# Editing a nanobody against an Actinomycetes nuclear transport factor 2 family protein

A site built from both strands and helices asks a binder to solve two chemical problems at once: covering greasy leucine and methionine side chains, and finding partners for the polar groups it strips of water. This nuclear transport factor 2 family protein from Actinomycetes, possibly represented here by one domain, presented such a site.

Target sequence: MSETDELAQLGATVEALAAKVRALEDQVEIAQLVAQYGPAVDSGSGEAAAALWTEDGVFDAIPHLRMEGRDGIVGMVHGSGHQSVIHNGCGHVLTAPHVVVDGDHATGRSHALHLRWDAEAGRFWVFQVSANTWRWVRT

Starting nanobody (VHH): QVQLVESGGGLVQPGGSLRLSCAASRSIDDLYDTGWYRQAPGKERESVASHYGYGGTSYADSVKGRFTISRDNAKNTVYLQMNSLKPEDTAVYYCTTYDQLTGEESWGQGTQVTVSS

Structure prediction before any mutation:
């Protein structure tokens, strides 16, 4: 194998490894975004929750609620209903998503557990289990 | 269970205004999330506006600046003020509530809004 062939082979290998690294980085970055949601909403940090979405992002809690844009997400988190729930004790526990990356977009699925404090029983209980569908975009 | 009854729909010319009302069968307070949805013939039901108590409101892009959701807890009533109406606003409008404490959601039977010359 000539020196020119070895350099071409090395260049191809570096490009393949760089592509694999980028794919793994995308998976990790998405996992980090999803992991921030529960803590943000459970602490009542509407701005922190909204920052996880693009400016025109949507959170759609079918069939009863749809929050459009970051202002909609801030409005829900700061809402009197949500604030009452977190003051009584709640936790949003999201599972690690199954993620499919396609260029600058990704889709995924996960479960979320909405836990509530039962003061009478002295324990948390599962208020809701949801099946979540996600769409992410690279910005 | 909360029962919701919409009123205030009707026929209006383009550029006109209507105010929809939604009367709740029992006390609604700031702990309820409330909203308006609409469904035009042949289309999927879509969110129009939501009210989260003192946390604020959210609107569909197609109605921002023209529609205002509000509520009067003393009257157990939710309102949708619709200004600068367009033919594309023609739909059946549904009032909704969500009780954050119980997870109970409620829907009205709808009121028709028709915007036409």

Numbering runs sequentially along each chain, without an antibody scheme. All structures and binding effects were computed, and none was checked by experiment.

## Tyr54 to Asp and Leu101 to Met

The first mutant combined Tyr54 to Asp in CDR2 with Leu101 to Met in CDR3, and predicted binding was stronger. Tyr54 had only grazed target His78 and Ser80, whereas the compact aspartate hydrogen-bonded to both the backbone and side chain of Ser80. Flexible Met101 kept the backbone hydrogen bond to target Arg116 and added packing against Ser84, Val85 and Asn88.

Binder Ser50 and Tyr52 also gained hydrogen bonds to the target's Arg66 backbone. Tyr52 reached target Leu65 but lost its backbone bond to Ser80, and binder Glu105 left target Pro63. Both edits were carried forward, their separate contributions unknown.

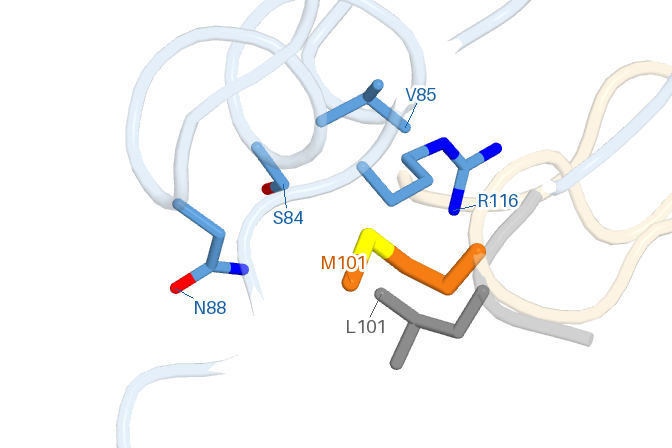
Leu101 to Met, with the old side chain gray, the new one orange, and target Ser84, Val85, Asn88 and Arg116 blue. Throughout, dashed lines are the polar contacts of just the one model drawn; some don't hold up in repeat predictions, and the text doesn't count them.

## Gly56 to Asn and Tyr59 to Trp

With Gly56 to Asn and Tyr59 to Trp in CDR2, the mutant was predicted to bind far worse than the best design so far. The original residues had merely brushed target Gly75 and Glu68, respectively. No reliable complex emerged, so crowding by the larger replacements was only a possible explanation.

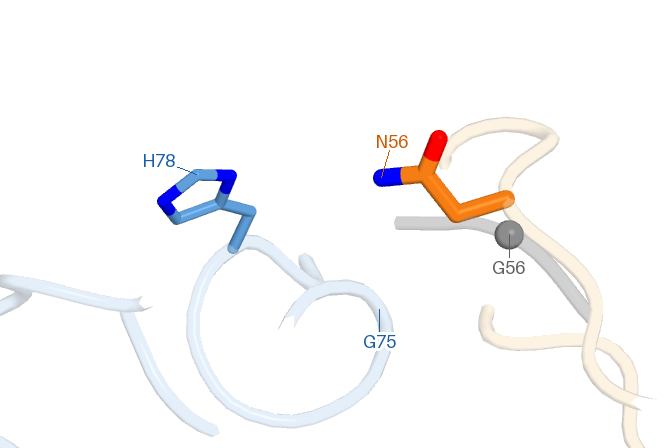
Gly56 to Asn beside target Gly75 and His78.

## Leu31 to Tyr and Tyr52 to Thr

Pairing Leu31 to Tyr in CDR1 with Tyr52 to Thr in CDR2 made predicted binding much weaker. Leu31 had rested on target Ser80, while Tyr52 had covered target Leu65, Met67, Gly72, Gly75 and Met76. Threonine probably could not span that patch, although the mutant's placement was uncertain and either edit could have contributed.

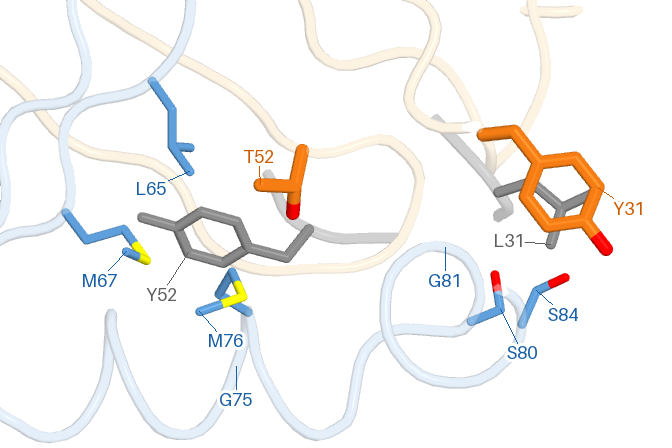
Tyr52 to Thr and Leu31 to Tyr, with target residues including Leu65, Met76 and Ser80.

## Tyr52 to His and Gly103 to Pro

Tyr52 to His, together with Gly103 to Pro in CDR3, gave far weaker predicted binding. Histidine kept a ring but lacked the hydroxyl and reach that probably linked tyrosine to the target's Arg66 backbone. Gly103 had scarcely met target Phe127, though proline could have strained the loop. No dependable structure was available to separate these ideas.

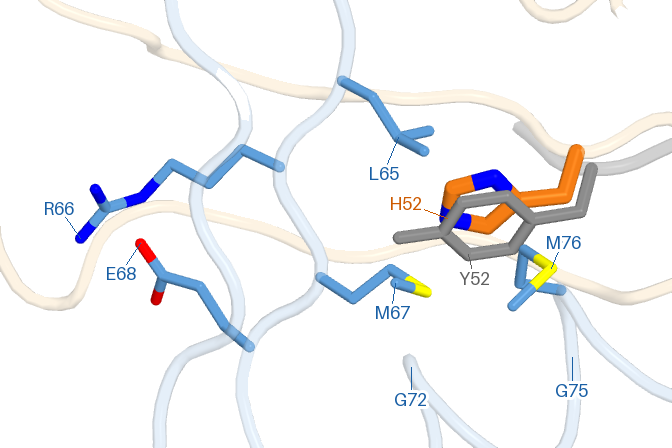
Tyr52 to His near target Leu65, Arg66, Met67 and Met76.

## Asp33 to Ser

The CDR1 edit Asp33 to Ser weakened predicted binding sharply. Aspartate had lain against target Leu65, and the serine mutant could not be placed with confidence. That contact alone did not explain so large an effect.

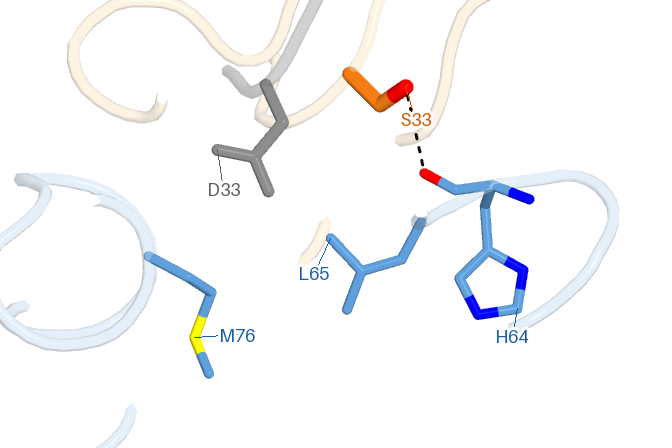
Asp33 to Ser with target His64, Leu65 and Met76.

## Ser58 to Tyr and Gln100 to Glu

A mutant carrying Ser58 to Tyr in CDR2 and Gln100 to Glu in CDR3 was predicted to bind much worse. Ser58 had hydrogen-bonded to the target's Glu68 backbone, and Gln100 had packed against target Gly81 and His82. The new arrangement was unresolved, but tyrosine may have been too bulky, or glutamate's charge costly to bury.

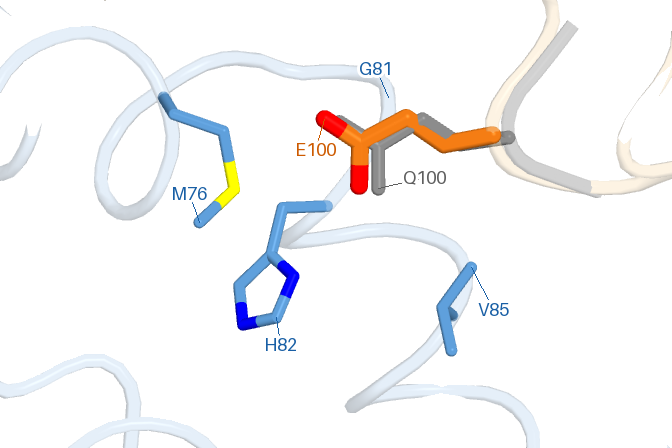
Gln100 to Glu among target Met76, Gly81, His82 and Val85.

## Tyr98 to Asn

Changing Tyr98 to Asn in CDR3 left predicted binding far weaker. Tyrosine had leaned on target His64, and no convincing complex was found without it. A short amide probably could not replace the broad face an aromatic ring offers histidine.

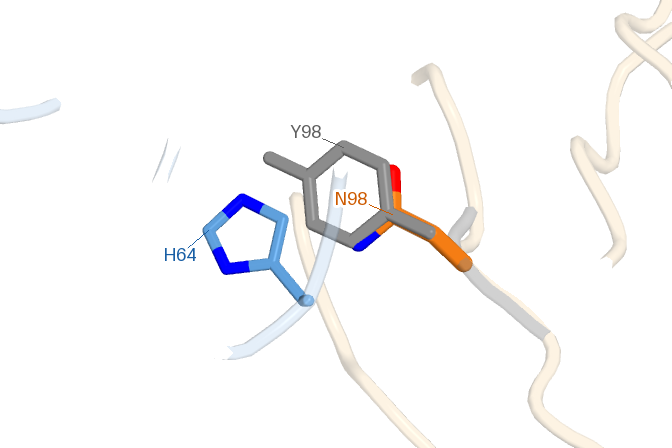
Tyr98 to Asn, overlaid on the earlier design's pose beside target His64.

## Glu105 to Leu

After Glu105 to Leu in CDR3, predicted binding was essentially unchanged. Both side chains packed against target His64, suggesting that the negative charge mattered little there. The edit was not kept.

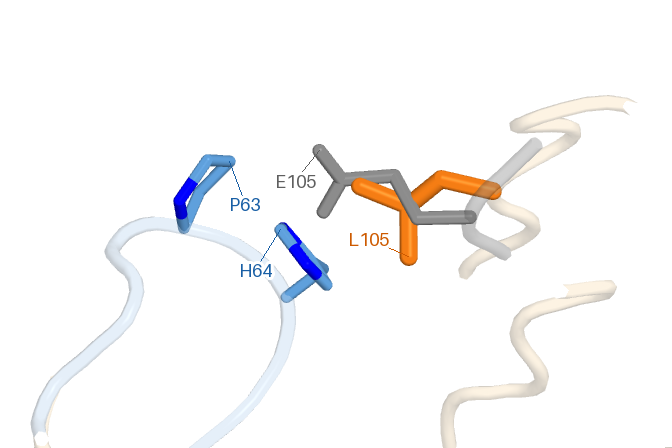
Glu105 to Leu next to target Pro63 and His64.

## Asp30 to Leu

Asp30 to Leu in CDR1 produced a mutant predicted to bind worse. Either residue only skimmed target Ser80 and Gly81, so leucine apparently found little surface to bury. Elsewhere, binder Leu31 gained contact with target Gly81 while binder Gln100 lost target His82, possibly an unfavorable trade.

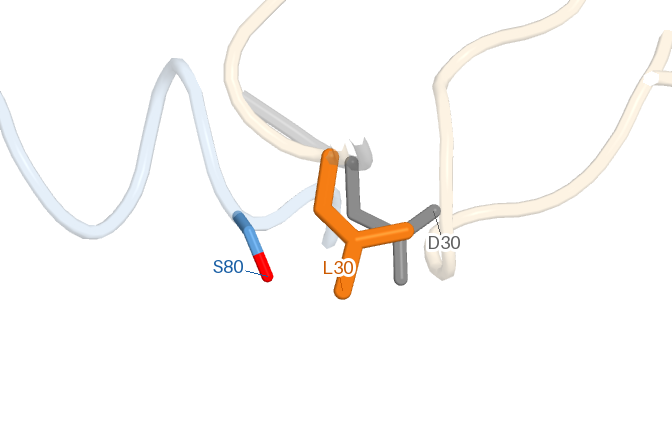
Asp30 to Leu near target Ser80.

## Gly55 to Glu and Tyr98 to Arg

Combining Gly55 to Glu in CDR2 with Tyr98 to Arg made predicted binding far weaker. Gly55 had sat just within reach of target Gly75, His78 and Gly79. Added bulk and charge there, or loss of the ring against target His64, might explain why no trustworthy binding arrangement appeared.

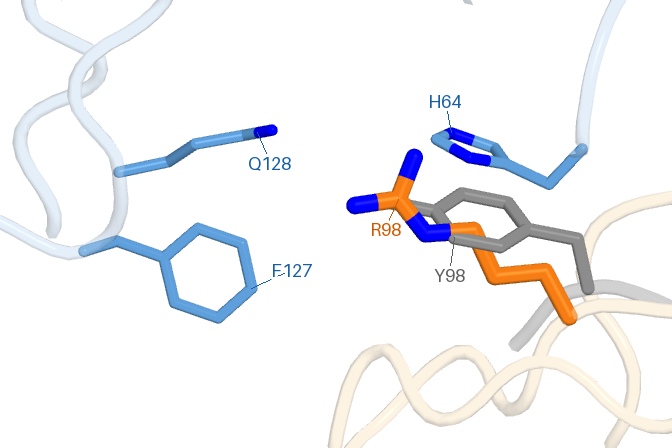
Tyr98 to Arg on the earlier design's pose, with target His64, Phe127 and Gln128.

## Tyr52 to Ser and Ser58 to Val

The mutant with Tyr52 to Ser and Ser58 to Val was predicted to bind far worse. Its contacts could not be established. Serine offered little of the surface that tyrosine had spread between target Leu65 and Met76, and valine had no hydroxyl for the target's Glu68 backbone, so both edits were plausible causes.

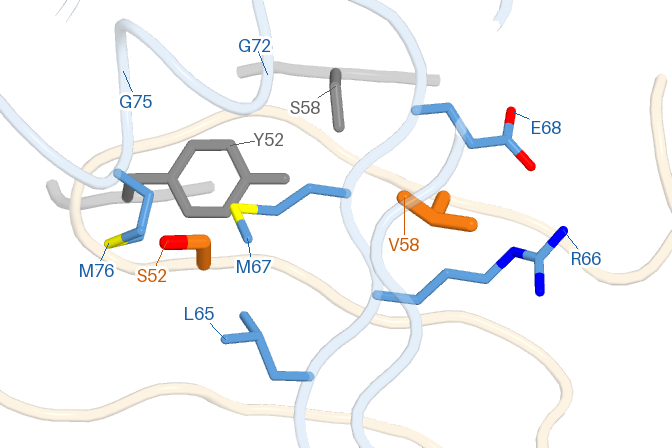
Tyr52 to Ser and Ser58 to Val, with target residues including Leu65, Glu68 and Met76.

## Gly55 to Leu

On its own, Gly55 to Leu greatly weakened predicted binding. Glycine had made only glancing contact around target Gly75, and the mutant had no well-defined position. The loop may have needed glycine's small size or backbone freedom, which would also fit the earlier mutant containing Glu55.

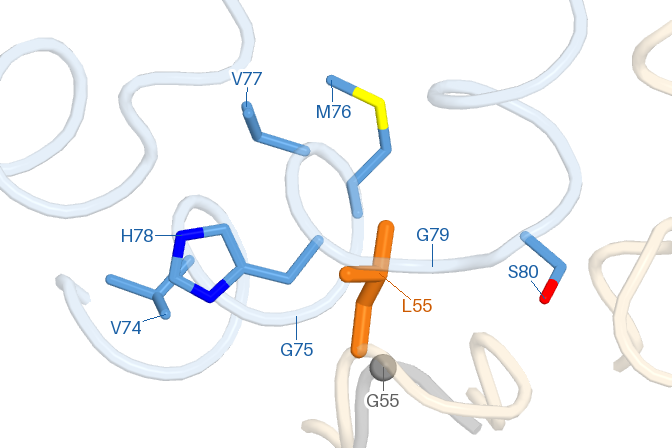
Gly55 to Leu superimposed on the earlier design's pose, alongside target Val74 through Ser80.

## Glu105 to Gly

With Glu105 to Gly, the nanobody was predicted to bind better. Glycine largely gave up the contact with target His64, but binder framework residue Trp107 now packed against that histidine and hydrogen-bonded to it. Binder Tyr98 also reached target Leu65. Since leucine had changed little, the gain seemed to come from space or flexibility more than from removing charge. This mutant became the best design so far and the parent of subsequent mutants.

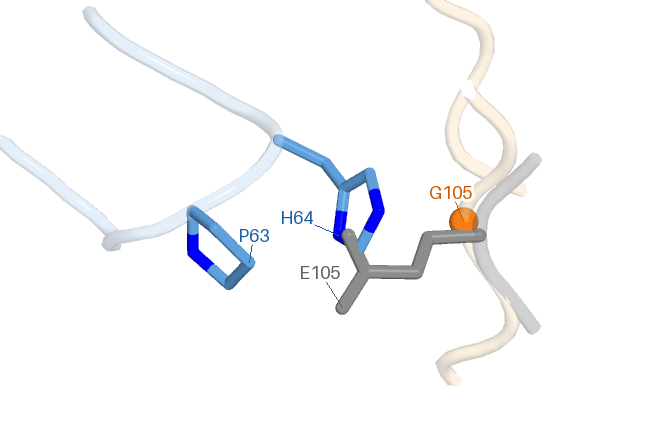
Glu105 to Gly beside target Pro63 and His64.

## Tyr52 to Asp

Changing Tyr52 to Asp made predicted binding much weaker. Tyrosine had bridged the target's strand, at Leu65 to Met67, and its helix, at Gly72, Gly75 and Met76. Although no credible new complex emerged, this edit isolated the position and suggested that a short, charged side chain suited that largely nonpolar patch poorly.

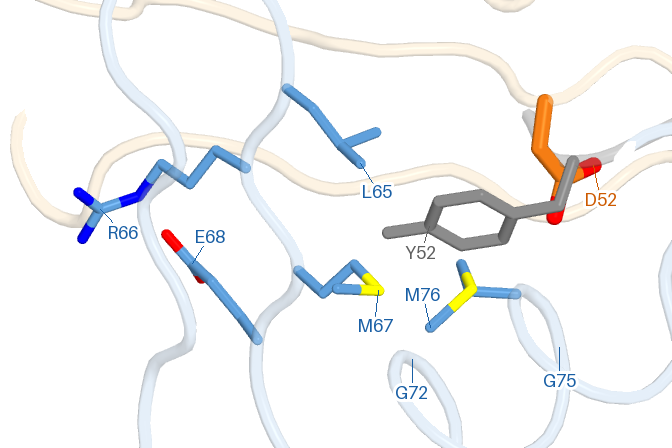
Tyr52 to Asp near target Leu65, Met67, Gly72, Gly75 and Met76.

## Gly56 to Arg and Ser58 to Arg

Together, Gly56 to Arg and Ser58 to Arg gave a mutant predicted to bind far worse. Target Glu68 might have offered a salt bridge, but no secure fit was found. The long side chains may have prevented the close approach that let binder Ser58 bond to the Glu68 backbone.

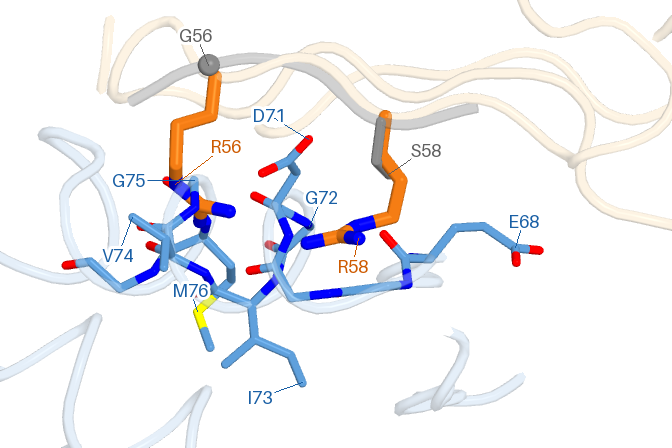
Ser58 to Arg and Gly56 to Arg on the earlier design's pose, with target Glu68 through Val77.

## Asp33 to Trp and Met101 to Ser

When Asp33 to Trp accompanied Met101 to Ser, predicted binding was far weaker. Tryptophan retained target Leu65 and added Met76. Serine preserved the backbone bond to target Arg116 but lost the packing against Ser84 and Val85. Binder Leu31 also left target Ser80, and binder Ser58 lost its hold on target Glu68. These scattered losses apparently outweighed the local gain.

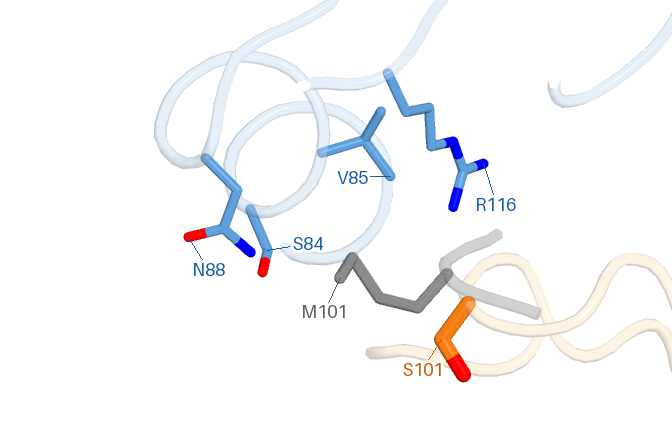
Met101 to Ser with target Ser84, Val85, Asn88 and Arg116.

## Ser50 to Arg and Tyr52 to Gln

The CDR2 pair Ser50 to Arg and Tyr52 to Gln led to much weaker predicted binding. Arg50 bonded to the target backbone at His64 instead of Arg66, and Gln52 kept only target Met76 from tyrosine's contacts. Binder Ser58 also parted from target Glu68, suggesting a loosened grip along the strand.

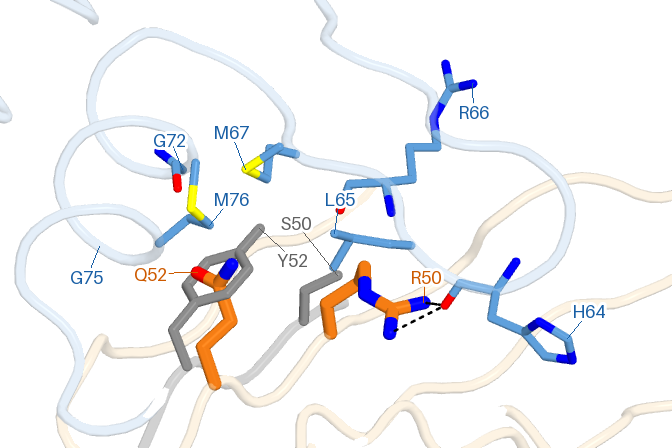
Tyr52 to Gln and Ser50 to Arg, with target residues including His64, Arg66 and Met76.

## The design with Tyr54 to Asp, Leu101 to Met and Glu105 to Gly

The best design overall carried these three edits. It was predicted to bind far better than the starting nanobody, with moderate confidence in the modeled interface.

Final sequence: QVQLVESGGGLVQPGGSLRLSCAASRSIDDLYDTGWYRQAPGKERESVASHYGDGGTSYADSVKGRFTISRDNAKNTVYLQMNSLKPEDTAVYYCTTYDQMTGEGSWGQGTQVTVSS

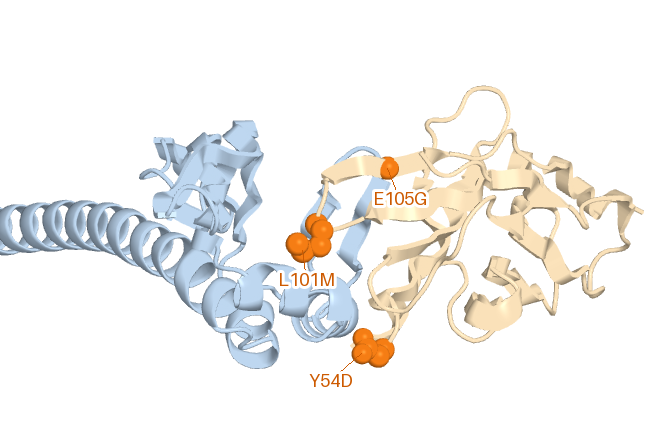
The final complex, with the target pale blue, the binder pale orange and the side chains changed from the start as orange spheres.

The predictions favored a CDR2 built around Tyr52, whose ring covered the target's Leu65, Met67 and Met76 patch. Small hydrogen-bonding residues completed that face: binder Ser50 and Ser58 along the target strand's backbone, and Asp54 at target Ser80. In CDR3, the favored design placed neutral Gln100 and flexible Met101 against the target helix, with both backbones bonded to target Arg116. Target His64 was best served by the binder's aromatic Tyr98 and Trp107, with Gly105 apparently leaving them room.

The predictions argued against shrinking Tyr52, replacing Tyr98 with a polar nonaromatic residue, enlarging Gly55, or introducing Leu30 or Ser33. Larger residues at binder positions 50, 56 and 58 also looked unfavorable, although they were only tried in paired edits.